User: Which surface of the biotin carboxyl carrier protein of acetyl-CoA carboxylase does this antibody Fv cover?

Target: MDLKQSPAPQVYTTQAAPAPVAQAPAQGQAQAAPAAAEPAPKADNLVTIKSPMIGTFYRRASPDKPILAEVGSEIAPGKVVCIIEAMKLFNEIESEIKGTIVKVLVEDASPVEYDQPLFLVEPA

Starting design: VH: QVQLVQSGAEVKKPGASVKVSCKASGYLSATTLIHWVRQAPGQGLEWMGYIYFHSGNTKYNEKFKGKATMTSDTSASTAYMELSSLRSDDTAVYYCARSILENLAMDYWGQGTTVTVSS VL: DIVMTQSPSTLSASVGDRVTITCKASQSVLKYVAWYQQKPGKAPKLLISDASNLQSGVPSRFSGSGSGTEFTLTISSLQPDDFATYFCQQDLRLPYTFGQGTKLEIK

The predicted pose of the binder on its target:
């Protein structure tokens, strides 16, 4: 497990995302998917999960454990999505929102700052 | 630096399958993704899917579910893509390419593997 | 699927020209667009990530801009090595679709 690095303060935040949401299905020609997709997910529909502290960002709890959250993961309040290590304390960061991970914004084992975006999420 | 070397060209009959390999040299980070991209003759690029190299988890373009199967062998530093039930319209160059999960732009590409399906 | 539409499909230009290639997304992809260059018989090569981030080793005459649904790739002074086909790709939403390509030819 590579969970060790700098300390950080604790703040959990959820923020409305600016990112748009793709919803069209696709096949063959790829674009003209008729199916119904009438979705209107917009840039304002996506939210971010932000770091509540300064520390080192980890994607998994230990070397033998699976990645906690990846693109396409469904998350809910209380779901642990990453670890932030500060002063040798390994803080489990929980989602406060229900939704689907669209992007992961920080590289594994990277330093993060207070309020730094970690994940881009499409709310359920 | 990362280098991706793919297996050689294949000529197959309709109904057969083919397994293309993509051997990586150099460091592969824990969040390495190996993408597969298809290019039919004279056509553009088409994203087929990716595999999380170290875990084996996959994401497919729906168009290729059931057609393509992606796997990885971390001890051999090699990713594979198998195409099943080949048809003449599967004739294409197939590329593997690397990104990391945090930046999906594909910064290293294999040289491509030409798969020709003809009766 | 998000449709990425490039224009023009073919562009004729001379060495020294300033060229601009446009990519339009059918819905917003924020900044998550990459640009690739491909020469005949070769694999694509990454030029730009996240709309505007120049990949290491790519000449500074290449630049990218845009956000939302419109993106541009600009070559400020065309060189002989730049005659190729250029593709945009969005990587916000699965599947990560490419544009149809823009072929840049010698005039």
């Amino acid at each position: 497990m590579d969970l060790k690095q700098s300390p950080a303060p604790q703040v959990y935040t959820t923020q409305a995302a600016p990112a748009p949401v793709a919803q069209a299905p696709a096949q063959g020609q790829a674009q003209a998917a008729p199916a119904a997709a009438e979705p209107a997910p917009k840039a304002d529909n996506l939210v971010t999960i932000k770091s509540p502290m300064i520390g080192t960002f980890y994607r998994r709890a230990s070397p033998d454990k699976p990645i906690l959250a990846e693109v396409g993961s469904e998350i809910a309040p209380g779901k642990v999505v990453c670890i932030i290590e500060a002063m040798k304390l390994f803080n489990e960061i929980e989602s406060e929102i229900k939704g689907t991970i669209v992007k992961v914004l920080v590289e594994d084992a990277s330093p993060v700052e207070y309020d730094q975006p970690l994940f881009l999420v499409e709310p359920a | 630096q990362v280098q991706l070397v793919q297996s050689g060209a294949e000529v197959k009959k309709p109904g057969a399958s083919v397994k293309v390999s993509c051997k990586a040299s150099g460091y592969l980070s824990a969040t390495t993704l190996i993408h597969w991209v298809r290019q039919a003759p004279g056509q553009g690029l088409e994203w087929m899917g990716y595999i999380y190299f170290h875990s084996g988890n996959t994401k497919y373009n729906e168009k290729f579910k059931g057609k393509a199967t992606m796997t990885s062998d971390t001890s051999a530093s090699t990713a594979y893509m198998e195409l099943s039930s080949l048809r003449s319209d599967d004739t294409a160059v197939y590329y593997c390419a690397r990104s990391i999960l945090e930046n999906l732009a594909m910064d290293y590409w294999g040289q491509g593997t030409t798969v020709t399906v003809s009766s | 699927d998000i449709v990425m539409t490039q224009s023009p499909s073919t562009l004729s230009a001379s060495v020294g020209d300033r060229v601009t290639i446009t990519c339009k997304a059918s819905q917003s992809v924020l900044k998550y667009v990459a640009w690739y260059q491909q020469k005949p018989g070769k694999a694509p090569k990454l030029l730009i990530s996240d709309a505007s981030n120049l990949q290491s080793g790519v000449p500074s005459r290449f630049s990218g801009s845009g956000s939302g649904t419109e993106f541009t790739l600009t070559i400020s002074s065309l060189q002989p090595d730049d005659f190729a086909t250029y593709f945009c790709q969005q990587d916000l939403r699965l599947p990560y679709t490419f544009g149809q390509g823009t072929k840049l030819e010698i005039k």

Model: It covers strands bearing target V102, K103, V104 and E122, and loops bearing R59, I67, E70, V71 and E107, a patch that mixes charged and hydrophobic side chains. Numbering is sequential along each chain, with no antibody scheme. Every structure and binding outcome here is computed rather than measured.

User: Does VH Y52L improve binding, or is it a liability?

Model: It's a major predicted liability relative to the start. This CDR-H2 tyrosine rests against target I67 and E70 and hydrogen-bonds to E70. Leucine has neither the ring nor the hydroxyl, and the variant has no reliable pose from which to read new contacts.

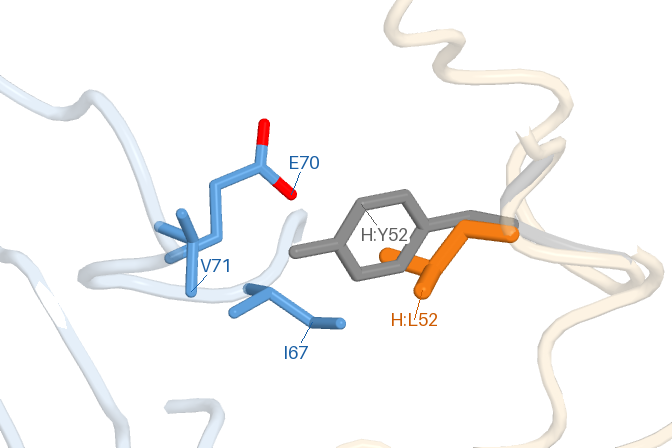
VH Y52L, with the old side chain gray, the new one orange, and target I67, E70 and V71 blue. Dashes in these pictures mark polar contacts in a single prediction; only those that persist from model to model count as bonds in the text.

User: Is the VH Y52Q variant an upgrade or a downgrade?

Model: A steep predicted downgrade, with the binder's placement uncertain. Glutamine can donate hydrogen bonds, so polarity alone seems insufficient. Tyrosine's reach and flat ring probably matter beside target I67 and E70.

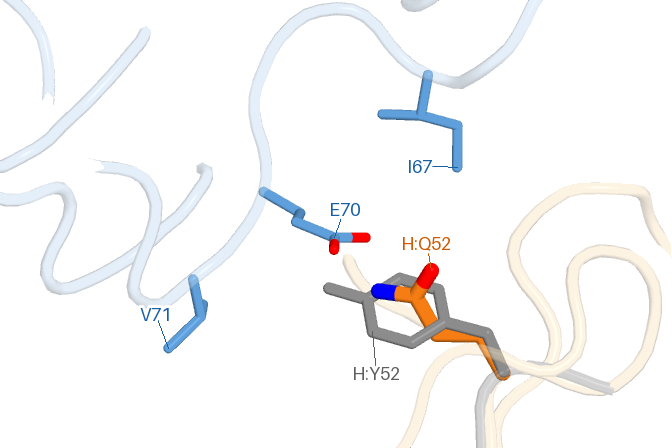
VH Y52Q beside target I67, E70 and V71.

User: Is VL D91I with VL R93N likely to strengthen binding?

Model: No, it's expected to weaken it greatly. In CDR-L3, D91 makes a salt bridge and a backbone hydrogen bond to target K103, while R93 pairs with target E122. Both replacements are uncharged, and no trustworthy pose emerges. Lost charge pairing is plausible, though the two effects can't be separated.

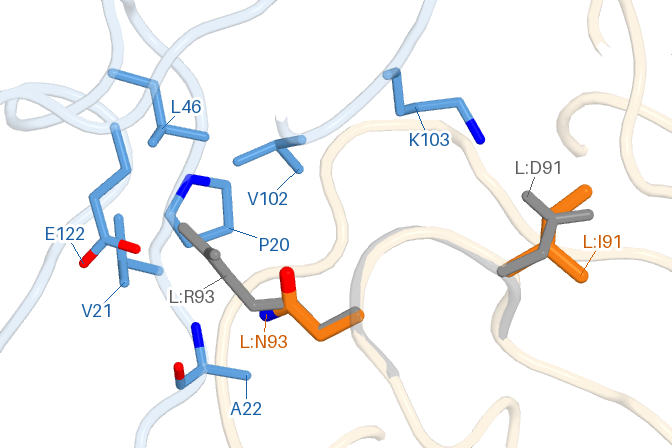
VL D91I and R93N near target V102, K103 and E122.

User: Does VH E102F with VL S28V disrupt association?

Model: Yes, predicted association is badly disrupted. VH E102, in CDR-H3, forms a salt bridge with target R59 and lies against V104, V106 and E107. Phenylalanine can't supply that charge, and its own contacts are uncertain. VL S28 has no steady contact, making the glutamate's loss the likelier, though unproven, cause.

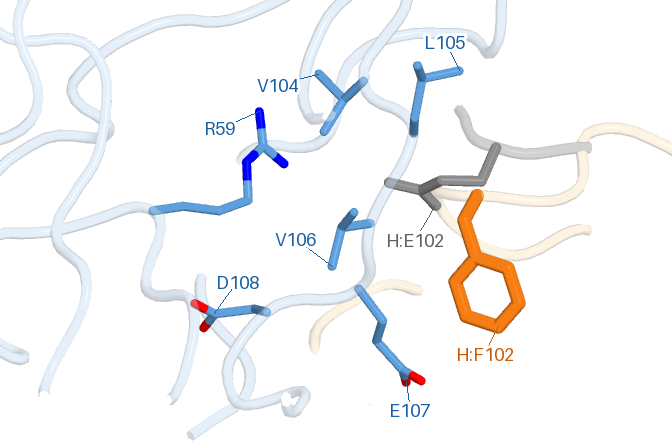
VH E102F among target R59, V104, V106 and E107.

User: How do VL L92K and R93L change affinity?

Model: They lower predicted affinity sharply, leaving no dependable pose. Lysine puts a charge where leucine meets hydrophobic target V102, and replacing arginine removes the salt bridge to target E122. Either could hurt.

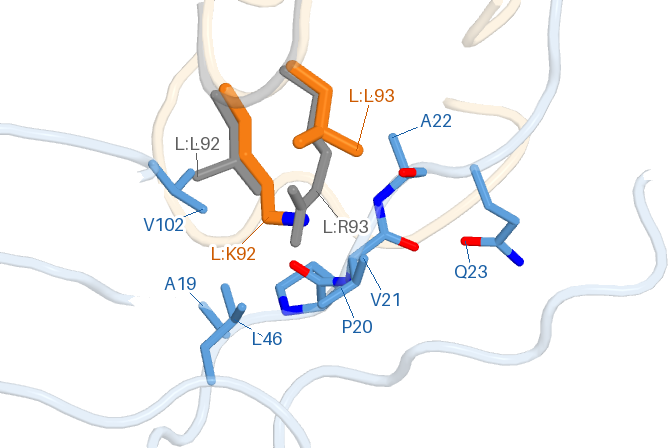
VL L92K and R93L near target L46 and V102.

User: Does VH N57R with VL L30Y improve binding, or is it a liability?

Model: It's a serious predicted liability. VH N57, in CDR-H2, hydrogen-bonds to target E70, while VL L30, in CDR-L1, just grazes target L120. Arginine could in principle pair with the glutamate, but both replacements are bulkier. Without a settled pose, crowding is only a guess.

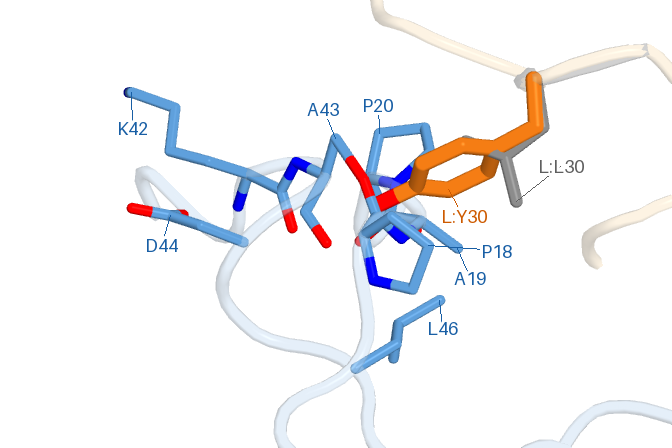
VL L30Y near target K42, A43, D44 and L46.

User: Is VL Y32L an upgrade or a downgrade?

Model: A large predicted downgrade. This CDR-L1 tyrosine lies against target K103, whereas the leucine variant can't be placed reliably. A flat ring may support lysine's long hydrocarbon stem better than a branched side chain does.

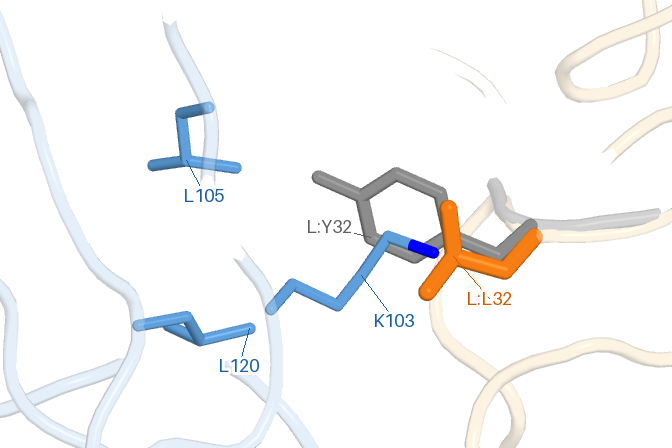
VL Y32L beside target K103, L105 and L120.

User: Is VL R93F likely to strengthen binding?

Model: No, predicted binding is far weaker. Phenylalanine can't form arginine's salt bridge to target E122, and no clear pose results. As a lone substitution, it shows that replacing this arginine can suffice for a large loss, probably through the missing charge.

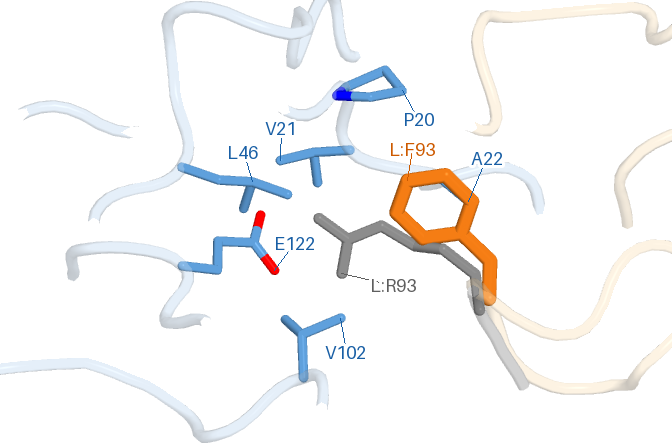
VL R93F near target L46, V102 and E122.

User: Do VL Q27M and S28Y disrupt association?

Model: Yes, severely in the prediction. Neither original CDR-L1 residue touches the target consistently, and the variant's placement is unresolved, so the contacts don't explain this loss.

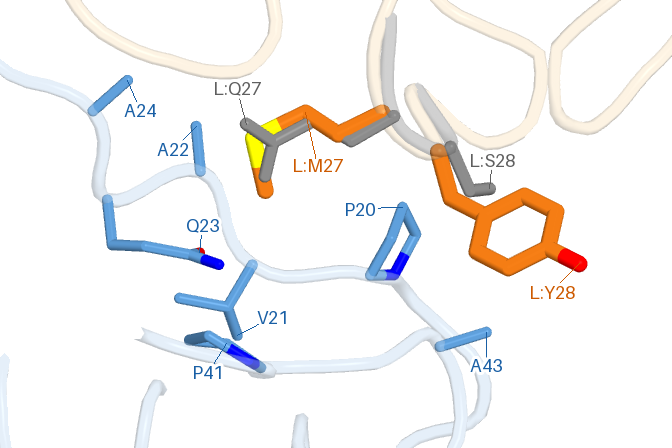
VL Q27M and S28Y near target P20, V21, A22 and A43.

User: How do VH L33I and S99G change affinity?

Model: They raise predicted affinity greatly, and this variant becomes the running best. Neither position, in CDR-H1 and CDR-H3 respectively, holds a steady target contact before or after. The pose shifts, however: VH T31 gains target I67 and D108, VL L30 gains target A43, and VH L101 leaves target V71. Altered branching and glycine's flexibility may let the loops settle differently, but neither substitution can be credited alone.

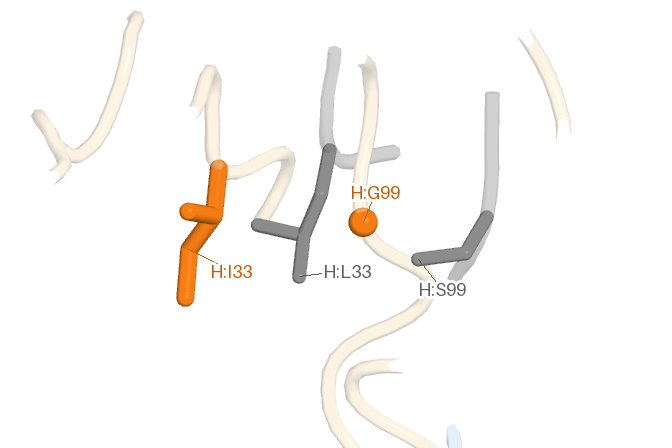
VH L33I and S99G, with no target residue close enough to show.

User: Does adding VH T31Y and N103I improve binding, or is it a liability?

Model: It's a heavy predicted liability against the running best. VH T31 touches target R59, I67 and D108; tyrosine instead contacts and hydrogen-bonds to R60 and D108. VH N103 only brushes target K103 and V104, while isoleucine settles against V104. But the binder moves, losing the VH N57 hydrogen bond to target E70 and the VH I100 contact with target E107. Those losses may outweigh the local gains.

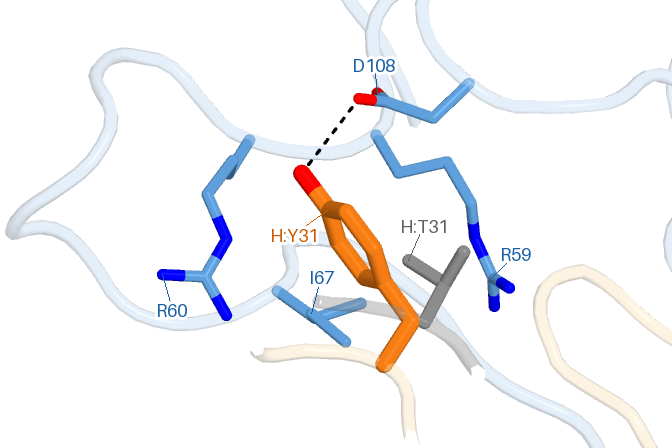
VH T31Y among target R59, R60, I67 and D108.

User: Is VH Y52K with VL D91W an upgrade or a downgrade?

Model: A severe predicted downgrade, with no credible pose. Lysine might seem suited to target E70, but it replaces the ring lying against that residue and I67. Tryptophan adds bulk and removes the salt bridge to target K103. Both may contribute.

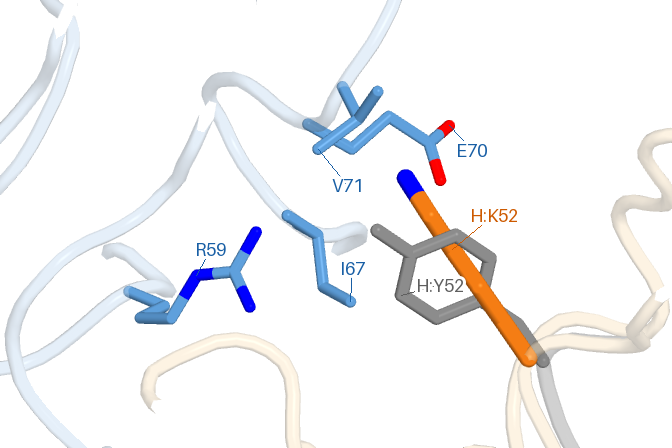
VH Y52K near target R59, I67, E70 and V71.

User: Is VH L104W with VL Y32Q likely to strengthen binding?

Model: No, it's expected to weaken it substantially. In the running best, VL Y32 contacts target K103, L105 and L120, and VH L104 skims target K103. Glutamine gives up the aromatic surface, while tryptophan may crowd that lysine, though the new geometry is too uncertain to tell.

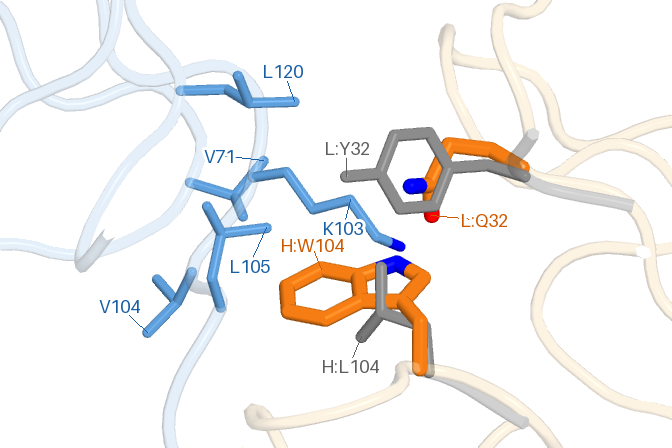
VH L104W and VL Y32Q around target K103, V104, L105 and L120.

User: Does VL Y32F disrupt association?

Model: No, predicted association is promoted, and the substitution joins the running best. Phenylalanine keeps the contacts with target K103, L105 and L120. Alongside the leucine and glutamine variants, this suggests that the ring is the useful part, and that these largely nonpolar surroundings suit it better without the hydroxyl.

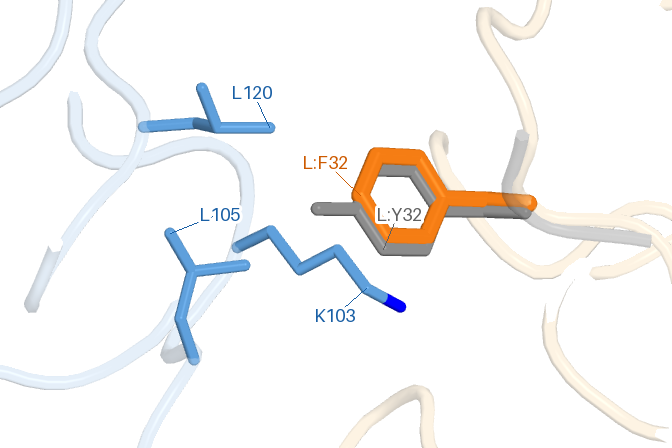
VL Y32F beside target K103, L105 and L120.

User: How do VH H54S and VL L92I change affinity?

Model: They raise predicted affinity, and both carry forward. VH position 54, in CDR-H2, has no steady contact either way. VL L92 touches target L46, V102 and K103, whereas isoleucine retains only L46. These contacts don't account for the gain or reveal which substitution supplies it.

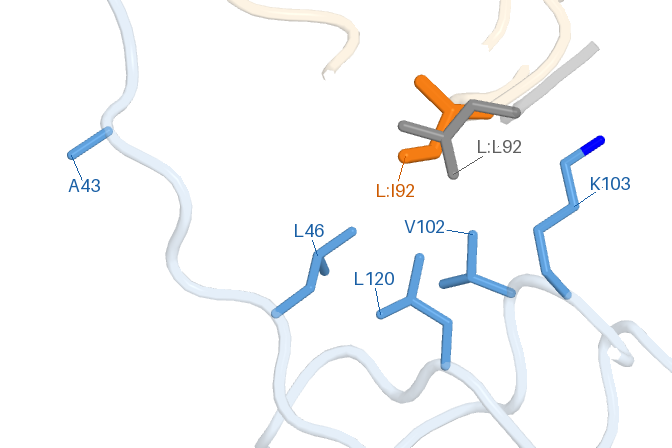
VL L92I near target L46, V102 and K103.

User: Does VH Y52M with VH L104E improve binding, or is it a liability?

Model: It's a predicted liability, so the running best stands. VH Y52 now lies against target E70 and V71 and hydrogen-bonds to the V71 backbone; methionine touches only I67. VH position 104 goes from grazing target K103 to placing a negative charge near target E107.

The pose also shifts. VH I100 gains target E107, and VH E102 bonds to the target V71 backbone but approaches negatively charged E70. VH A30 leaves target R60, while VH Y50 and S55 lose hydrogen bonds to target V71 and E70, respectively. Repulsion and lost bonds plausibly share the blame.

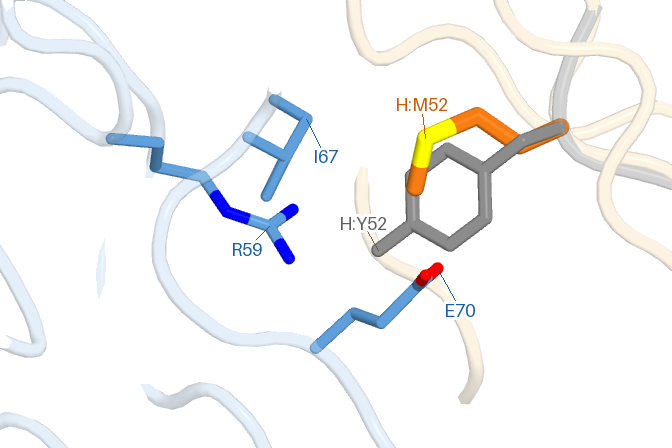
VH Y52M near target R59, I67 and E70.

User: Which design is best overall?

Model: The one carrying VH L33I, H54S and S99G with VL Y32F and L92I. It is predicted to bind far better than the start, with a confidently modelled interface.

Final design: VH: QVQLVQSGAEVKKPGASVKVSCKASGYLSATTIIHWVRQAPGQGLEWMGYIYFSSGNTKYNEKFKGKATMTSDTSASTAYMELSSLRSDDTAVYYCARGILENLAMDYWGQGTTVTVSS VL: DIVMTQSPSTLSASVGDRVTITCKASQSVLKFVAWYQQKPGKAPKLLISDASNLQSGVPSRFSGSGSGTEFTLTISSLQPDDFATYFCQQDIRLPYTFGQGTKLEIK

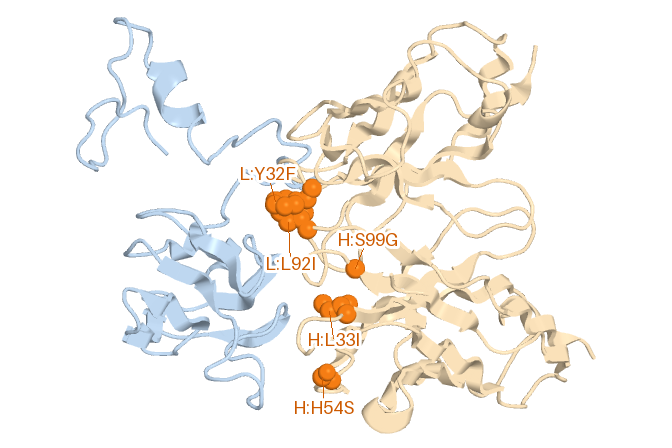
The final complex, with the target pale blue, the binder pale orange and side chains that differ from the start as orange spheres.

User: What does this target want from a binder?

Model: The predictions favor complementary charges: acidic VH E102 for target R59, acidic VL D91 for target K103, and basic VL R93 for target E122. They favor tyrosine at VH 52, within a hydrogen-bond network where VH Y50 and Y52 reach the target V71 backbone and VH S55 and N57 reach target E70. Nonpolar contact comes from aromatic VL F32 against target K103 and L120, and aliphatic VL I92 against target L46. The best design also keeps small VH A30 and T31 against target I67, and polar VH N103 bonded to the target V102 backbone. Away from direct contact, VH I33 and G99 are favored as a pair.

The predictions argue against removing the salt bridges or replacing the rings at VH 52 and VL 32 with nonaromatic side chains. More tentatively, since those substitutions come in pairs, they disfavor extra bulk at the interface and an acid near target E107.